# Replacing side chains in a nanobody against a DUF6894 protein

The target was a DUF6894 family protein from Phenylobacterium sp.

Target sequence: MPKFYFHTQDGHVTHDEDGTILPNLASARREAVRISCQMLRMREDEFWLTRSWQMTVTDEVGLVLFPIDVAAHLSPAVAGTLP

Starting nanobody, numbered sequentially along its chain: QVQLQESGGGLVMTGGSLRLSCAVSGRNSRAATGAWFRQAPGKEREFVSGMNVRRDYTYSADSVKDRFTISRDKTKNTVYLQMNSLKPEDTAVYYCAAIRFRLNFFTNNEFFFKYWGQGTQVTVSS

All structures and effects on binding below were computed, so they are plausible guesses rather than measurements.

## Arg100Pro/Phe111Leu

In the nanobody's CDR3 loop, Arg100 formed a salt bridge with target Asp18, and Phe111 rested on target Leu22. The variant was predicted to bind worse, so the starting design remained the template. No reliable binding pose emerged. The lost charge, the smaller side chain at 111 or proline's backbone constraint could each have contributed.

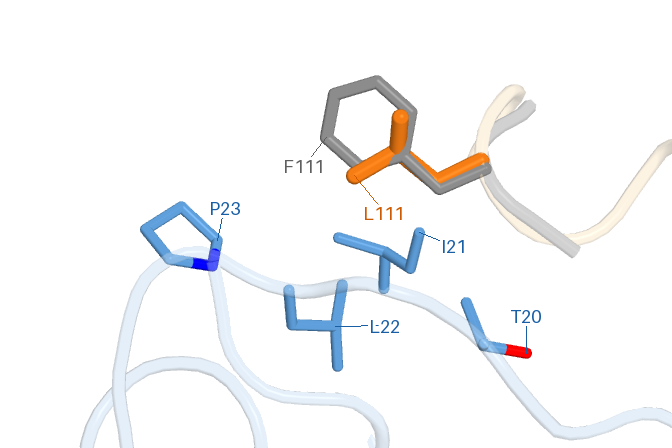
Phe111Leu near target Leu22 and Pro23, with the old side chain gray, the new one orange and target residues blue. In every panel, a dashed line is a polar contact in that particular model; the description keeps to bonds found in a majority of the models.

## Tyr59Trp/Arg102Ser

Tyr59 in CDR2 only grazed target Gln38 and Arg41, as Arg102 in CDR3 did target Thr14. Computed binding went up, and this variant became the template. Trp59 lay against target Met42, Ser102 made only light contact, and the binder's Phe106 gained target Gln38, Met39 and Arg43. Better coverage of that helix may explain the gain, though neither replacement was tested alone.

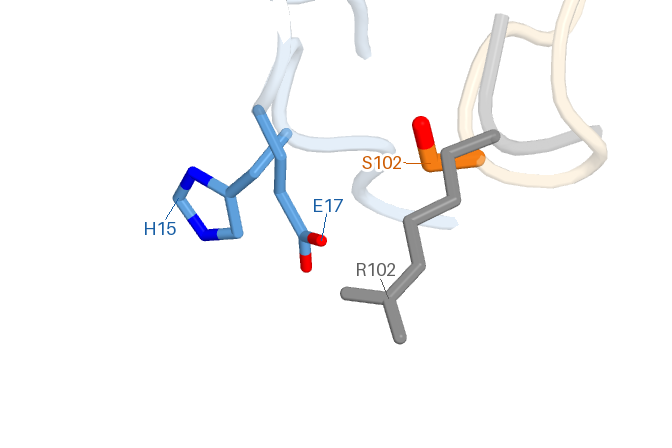
Arg102Ser beside target His15 and Glu17.

## Ser102Gly/Phe106Tyr

Ser102 brushed target Thr14, His15 and Glu17, while Phe106 covered target Gln38, Met39, Met42 and Arg43. Predicted binding was sharply reduced, and the pair was dropped. The complex could not be placed with confidence. A hydroxyl may be unwelcome among the methionines, or glycine may have loosened the loop.

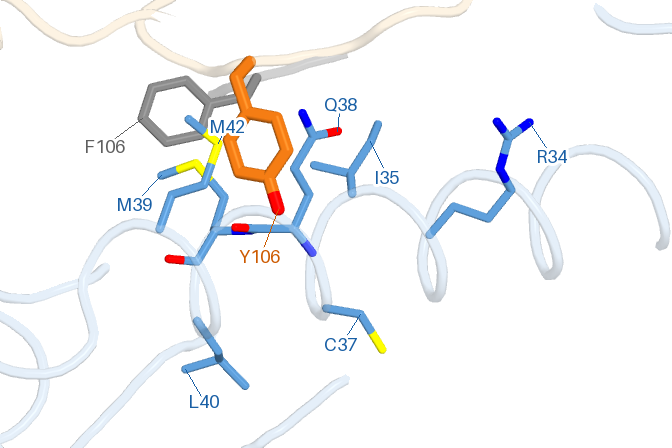
Phe106Tyr laid onto the template's pose, near target Gln38, Met39 and Met42.

## Phe106Leu/Thr107Val

Phe106 was replaced again, now with its neighbor Thr107, which lightly touched target Ile35 and Gln38. Predicted binding was about unchanged, and the template stayed. Leu106 kept target Met39 and Met42, and Val107 settled on target Ile35, but the binder's Arg55 and Trp59 lost packing. Gains and losses may have cancelled.

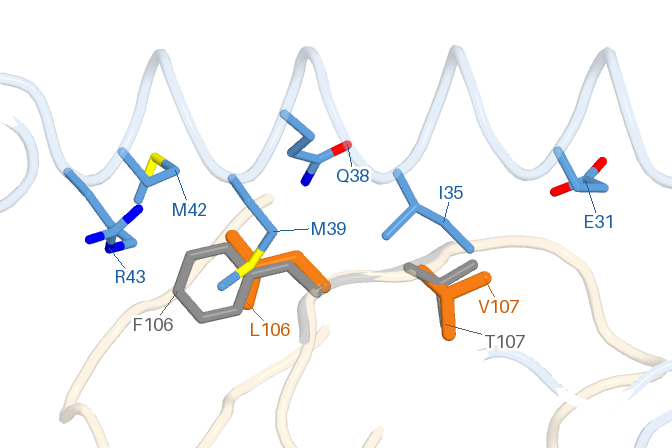
Phe106Leu/Thr107Val with target Ile35, Gln38, Met39 and Met42.

## Ser102Asn/Lys114Arg

Ser102 sat loosely against the target, whereas Lys114, late in CDR3, hydrogen-bonded to target Thr20 and the backbone of Gly19. The pair was expected to reduce affinity and was not kept. Asn102 remained a glancing contact, while Arg114 leaned on target Asp18 without either hydrogen bond, a plausible source of the loss.

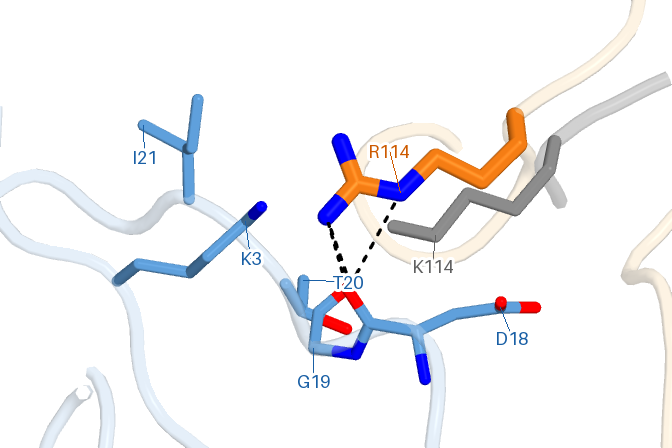
Lys114Arg beside target Asp18, Gly19 and Thr20.

## Phe112Val/Lys114Ile

Phe112 in CDR3 nestled among target Phe6, Thr20, Glu31 and Ile35, next to the hydrogen bonds made by the binder's Lys114. Computed binding went down steeply, leaving the template as it was. There was no dependable pose to inspect, but valine cannot fill a phenyl ring's space, and an isoleucine side chain cannot donate hydrogen bonds.

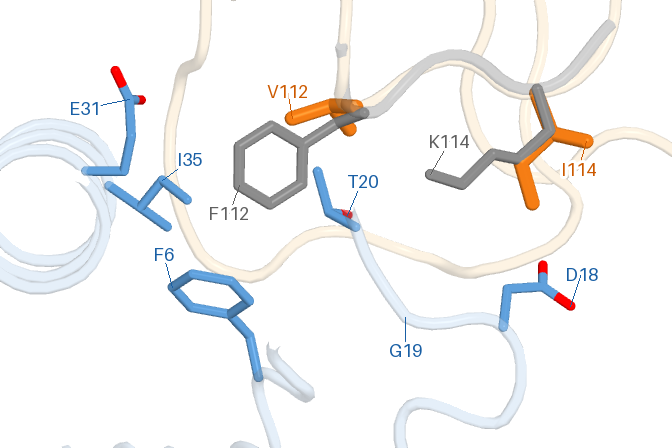
Phe112Val/Lys114Ile laid onto the template's pose, with target Phe6, Gly19, Thr20 and Ile35.

## Arg100Lys

In the template, Arg100 made salt bridges with target Glu17 and Asp18. Lysine was predicted to be tolerated, with no clear gain, and was not adopted. It kept only the bridge to Asp18, suggesting that the one to Glu17 added little.

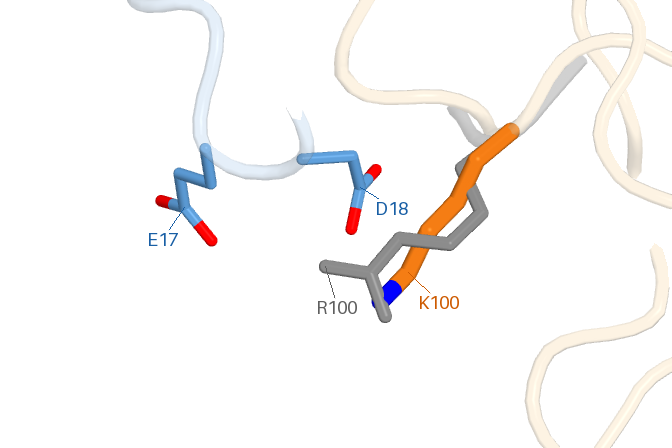
Arg100Lys next to target Glu17 and Asp18.

## Phe112Ile

This variant changed only the ring lying among target Phe6, Thr20, Glu31 and Ile35. It was predicted to bind far worse and was discarded. No convincing pose was found. Since isoleucine is also hydrophobic, the site probably needs the size or flat shape of phenylalanine, which could also account for the earlier result with valine.

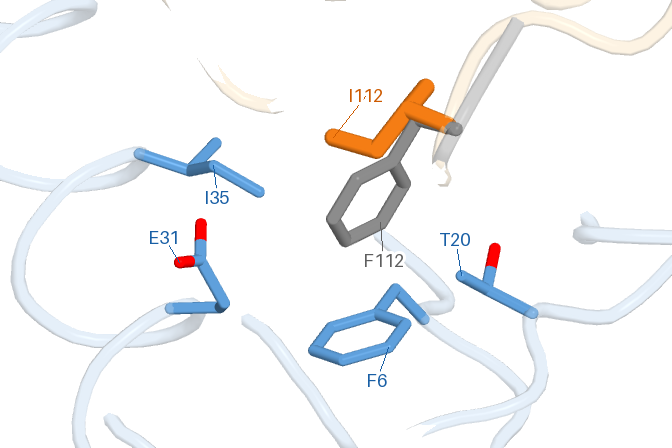
Phe112Ile laid onto the template's pose, among target Phe6, Thr20, Glu31 and Ile35.

## Asn104Arg/Asn109Gln

Within CDR3, Asn104 lay by target Thr14, and Asn109 hydrogen-bonded to target Glu31. Lengthening both was predicted to be very damaging, so the template stood. With the pose uncertain, contacts offered no explanation. Glutamine may have overshot its partner, or arginine may have been too bulky.

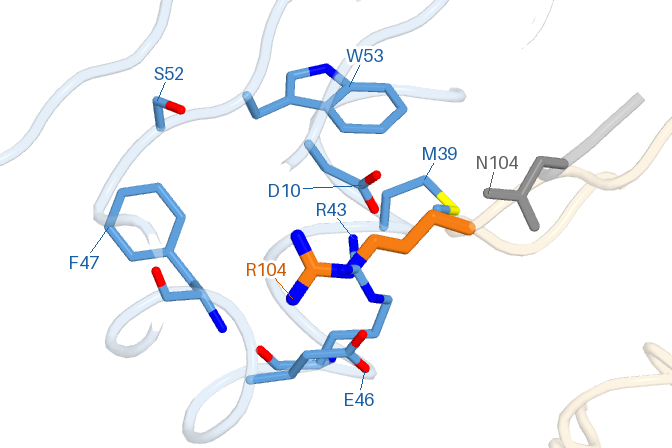
Asn104Arg laid onto the template's pose, near target Asp10, Met39 and Arg43.

## Ser102Asn

Ser102, skimming target Thr14, His15 and Glu17, was now replaced alone. Computed binding hardly moved, and serine stayed. Asn102 hydrogen-bonded to the backbone of target His15 and rested on Glu17, without evident benefit. This pointed to Lys114Arg as the likely liability in the earlier pair.

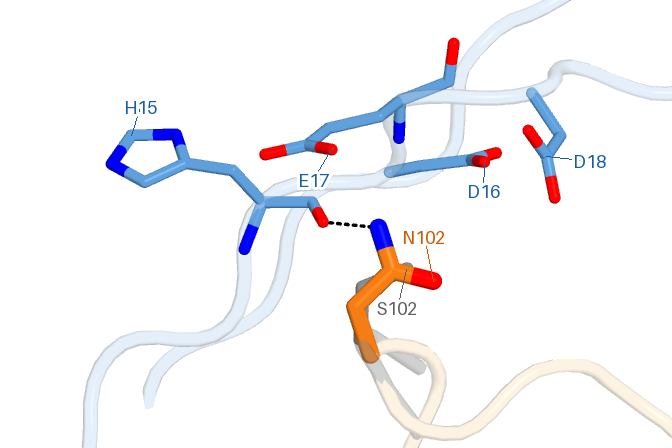
Ser102Asn along target His15, Asp16, Glu17 and Asp18.

## Arg100His/Phe106Pro

Arg100 paired with target Glu17 and Asp18, and Phe106 spanned target Gln38, Met39, Met42 and Arg43. Predicted binding was greatly improved, making this the new template. His100 rested on target Asp18, and Pro106 kept all the old partners but Arg43. The binder's Thr107 now met target Ile35 and its Lys114 bridged to target Asp18, although its Phe105 lost target Met39. Proline may have held CDR3 in a better-fitting shape, but its share cannot be separated from histidine's.

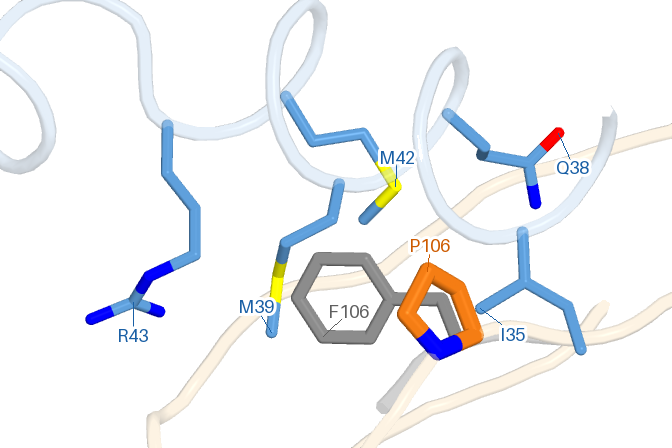
Phe106Pro against target Gln38, Met39 and Met42.

## Tyr57Asp/Asn104Ser

Tyr57 in CDR2 lay across target Met42 and Arg43, while Asn104 just reached target Thr14 and Met39. The variant was expected to reduce affinity greatly and was set aside. Asp57 kept Met42 and gained a salt bridge with Arg43, but the binder's Lys114 lost its bridge to target Asp18. A new charge pair may have been poor compensation for an aromatic ring, though Ser104 could share the blame.

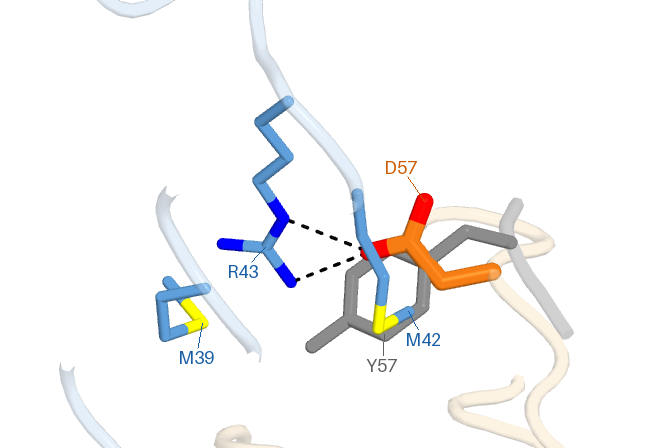
Tyr57Asp with target Met39, Met42 and Arg43.

## His100Lys/Pro106Leu

His100 touched target Asp18, and Pro106 sat on target Gln38, Met39 and Met42. Computed binding fell a long way, so both were retained. Leu106 reached the same partners, and Lys100 even added a salt bridge to Asp18. Elsewhere in the binder, however, Ser102 lost a hydrogen bond, Thr107 its packing and Lys114 its salt bridge. The histidine and proline pair thus seemed to work by positioning the rest of the loop.

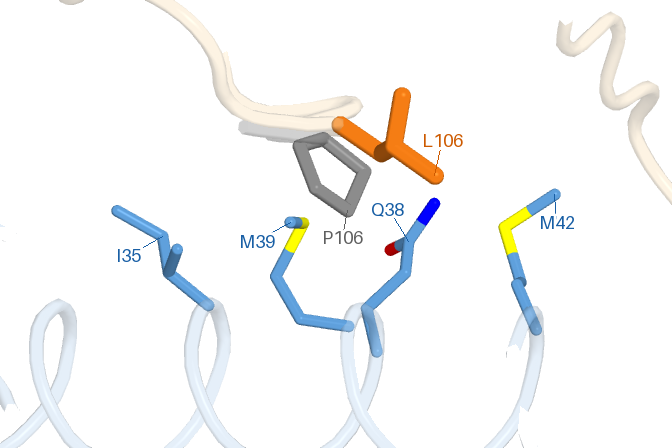
Pro106Leu beside target Ile35, Gln38, Met39 and Met42.

## Leu103Lys

Leu103 in CDR3 pressed against target Asp16. Lysine was predicted to be advantageous and joined the template. It kept that packing, formed salt bridges with target Asp16 and Asp18, and took over from the binder's Lys114 in hydrogen-bonding to the backbone of target Gly19. A long, positively tipped chain apparently suited this acidic loop better than a purely greasy one.

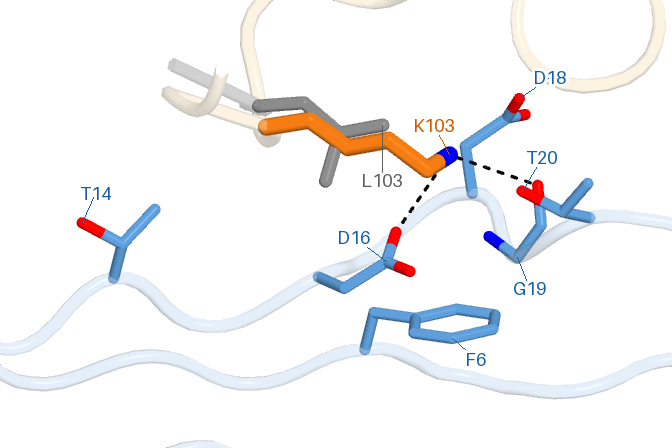
Leu103Lys among target Asp16, Asp18 and Gly19.

## Tyr57Leu/Ser102Val

Tyr57 still covered target Met42 and Arg43. Ser102 by now lay against target Asp16 and Glu17, hydrogen-bonding to the latter's backbone. The variant was predicted to bind worse and was not carried forward. Leu57 kept both partners, but Val102 shifted to target Asp18 without the hydrogen bond, and the binder's Lys103 lost its bridge to that aspartate. A disturbed polar network, the missing ring or both may have been responsible.

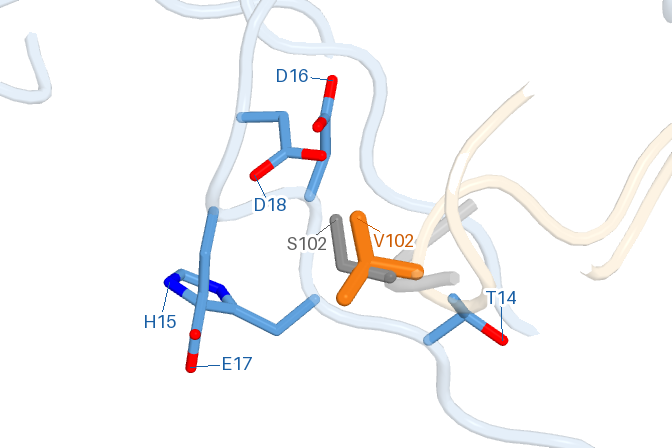
Ser102Val near target Asp16, Glu17 and Asp18.

## Phe105Trp/Phe112Thr

Both CDR3 phenylalanines contacted target Phe6 and Ile35, with Phe112 also reaching Thr20 and Glu31. Predicted binding was severely reduced, and the template was unchanged. No trustworthy pose remained. Losing the ring at 112 had already been costly in the predictions, so this variant said little about tryptophan at 105.

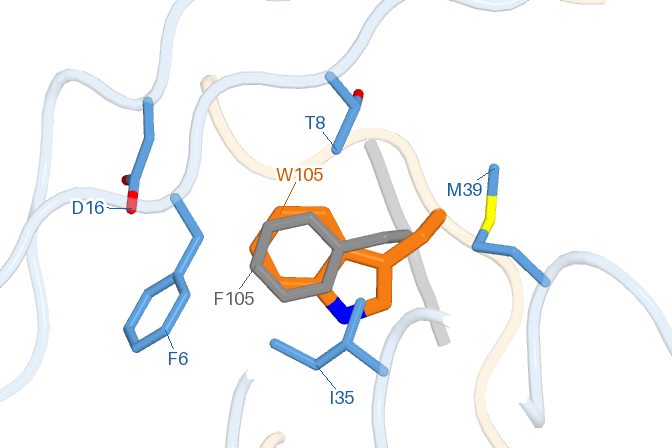
Phe105Trp with target Phe6, Thr8, Ile35 and Met39.

## Ser102Leu/Lys103Arg

Ser102 and Lys103 together gripped the target loop from Asp16 to Gly19. Replacing them was predicted to be highly damaging, and neither change was kept. Leu102 found no stable contact, and Arg103 merely grazed target Thr14. Keeping the positive charge was not enough, perhaps because one or both bulkier side chains displaced this stretch of CDR3.

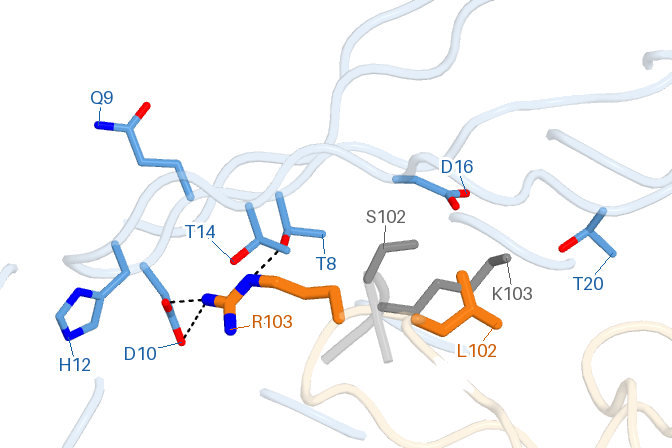
Ser102Leu/Lys103Arg with target Asp10, His12, Thr14 and Asp16.

## The final design and what the target favored

The best design was the Leu103Lys variant, carrying Tyr59Trp/Arg100His/Arg102Ser/Leu103Lys/Phe106Pro in all. It had a confidently modelled interface and was predicted to bind far better than the starting nanobody.

Final sequence: QVQLQESGGGLVMTGGSLRLSCAVSGRNSRAATGAWFRQAPGKEREFVSGMNVRRDYTWSADSVKDRFTISRDKTKNTVYLQMNSLKPEDTAVYYCAAIHFSKNFPTNNEFFFKYWGQGTQVTVSS

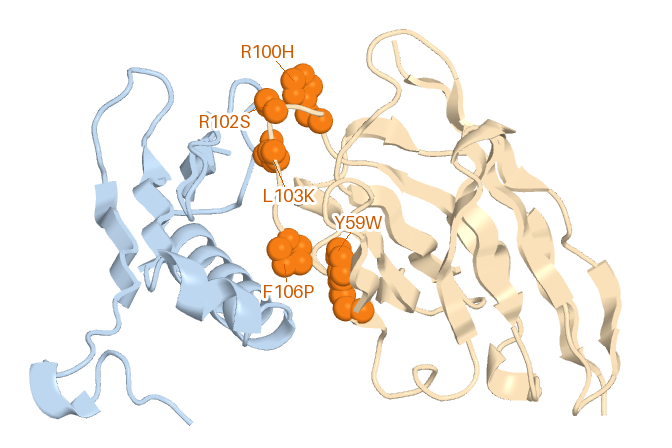
The final complex, with the target pale blue, the binder pale orange and the replaced side chains as orange spheres.

The predictions favored a binder covering three patches. On the hydrophobic surface around target Phe6 and Ile35, the binder used Phe105 and especially Phe112, where every smaller residue tried came with a large predicted loss. Nearby, its Asn109 hydrogen-bonded to target Glu31, and its Phe111 covered target Leu22 and Pro23.

Along target Gln38 to Arg43, they favored aromatic Tyr57 and Trp59 from CDR2 and a compact Pro106, the last in combination with His100. At the acidic target loop from Asp16 to Gly19, they favored a small polar residue at binder position 102 and lysines at 103 and 114.

The predictions argued against shrinking Phe112 and, less directly, against hydrophobic residues at 102 or arginine in place of those lysines. An added salt bridge did not ensure better computed binding: it seemed to help when the existing packing and the fit of CDR3 were preserved.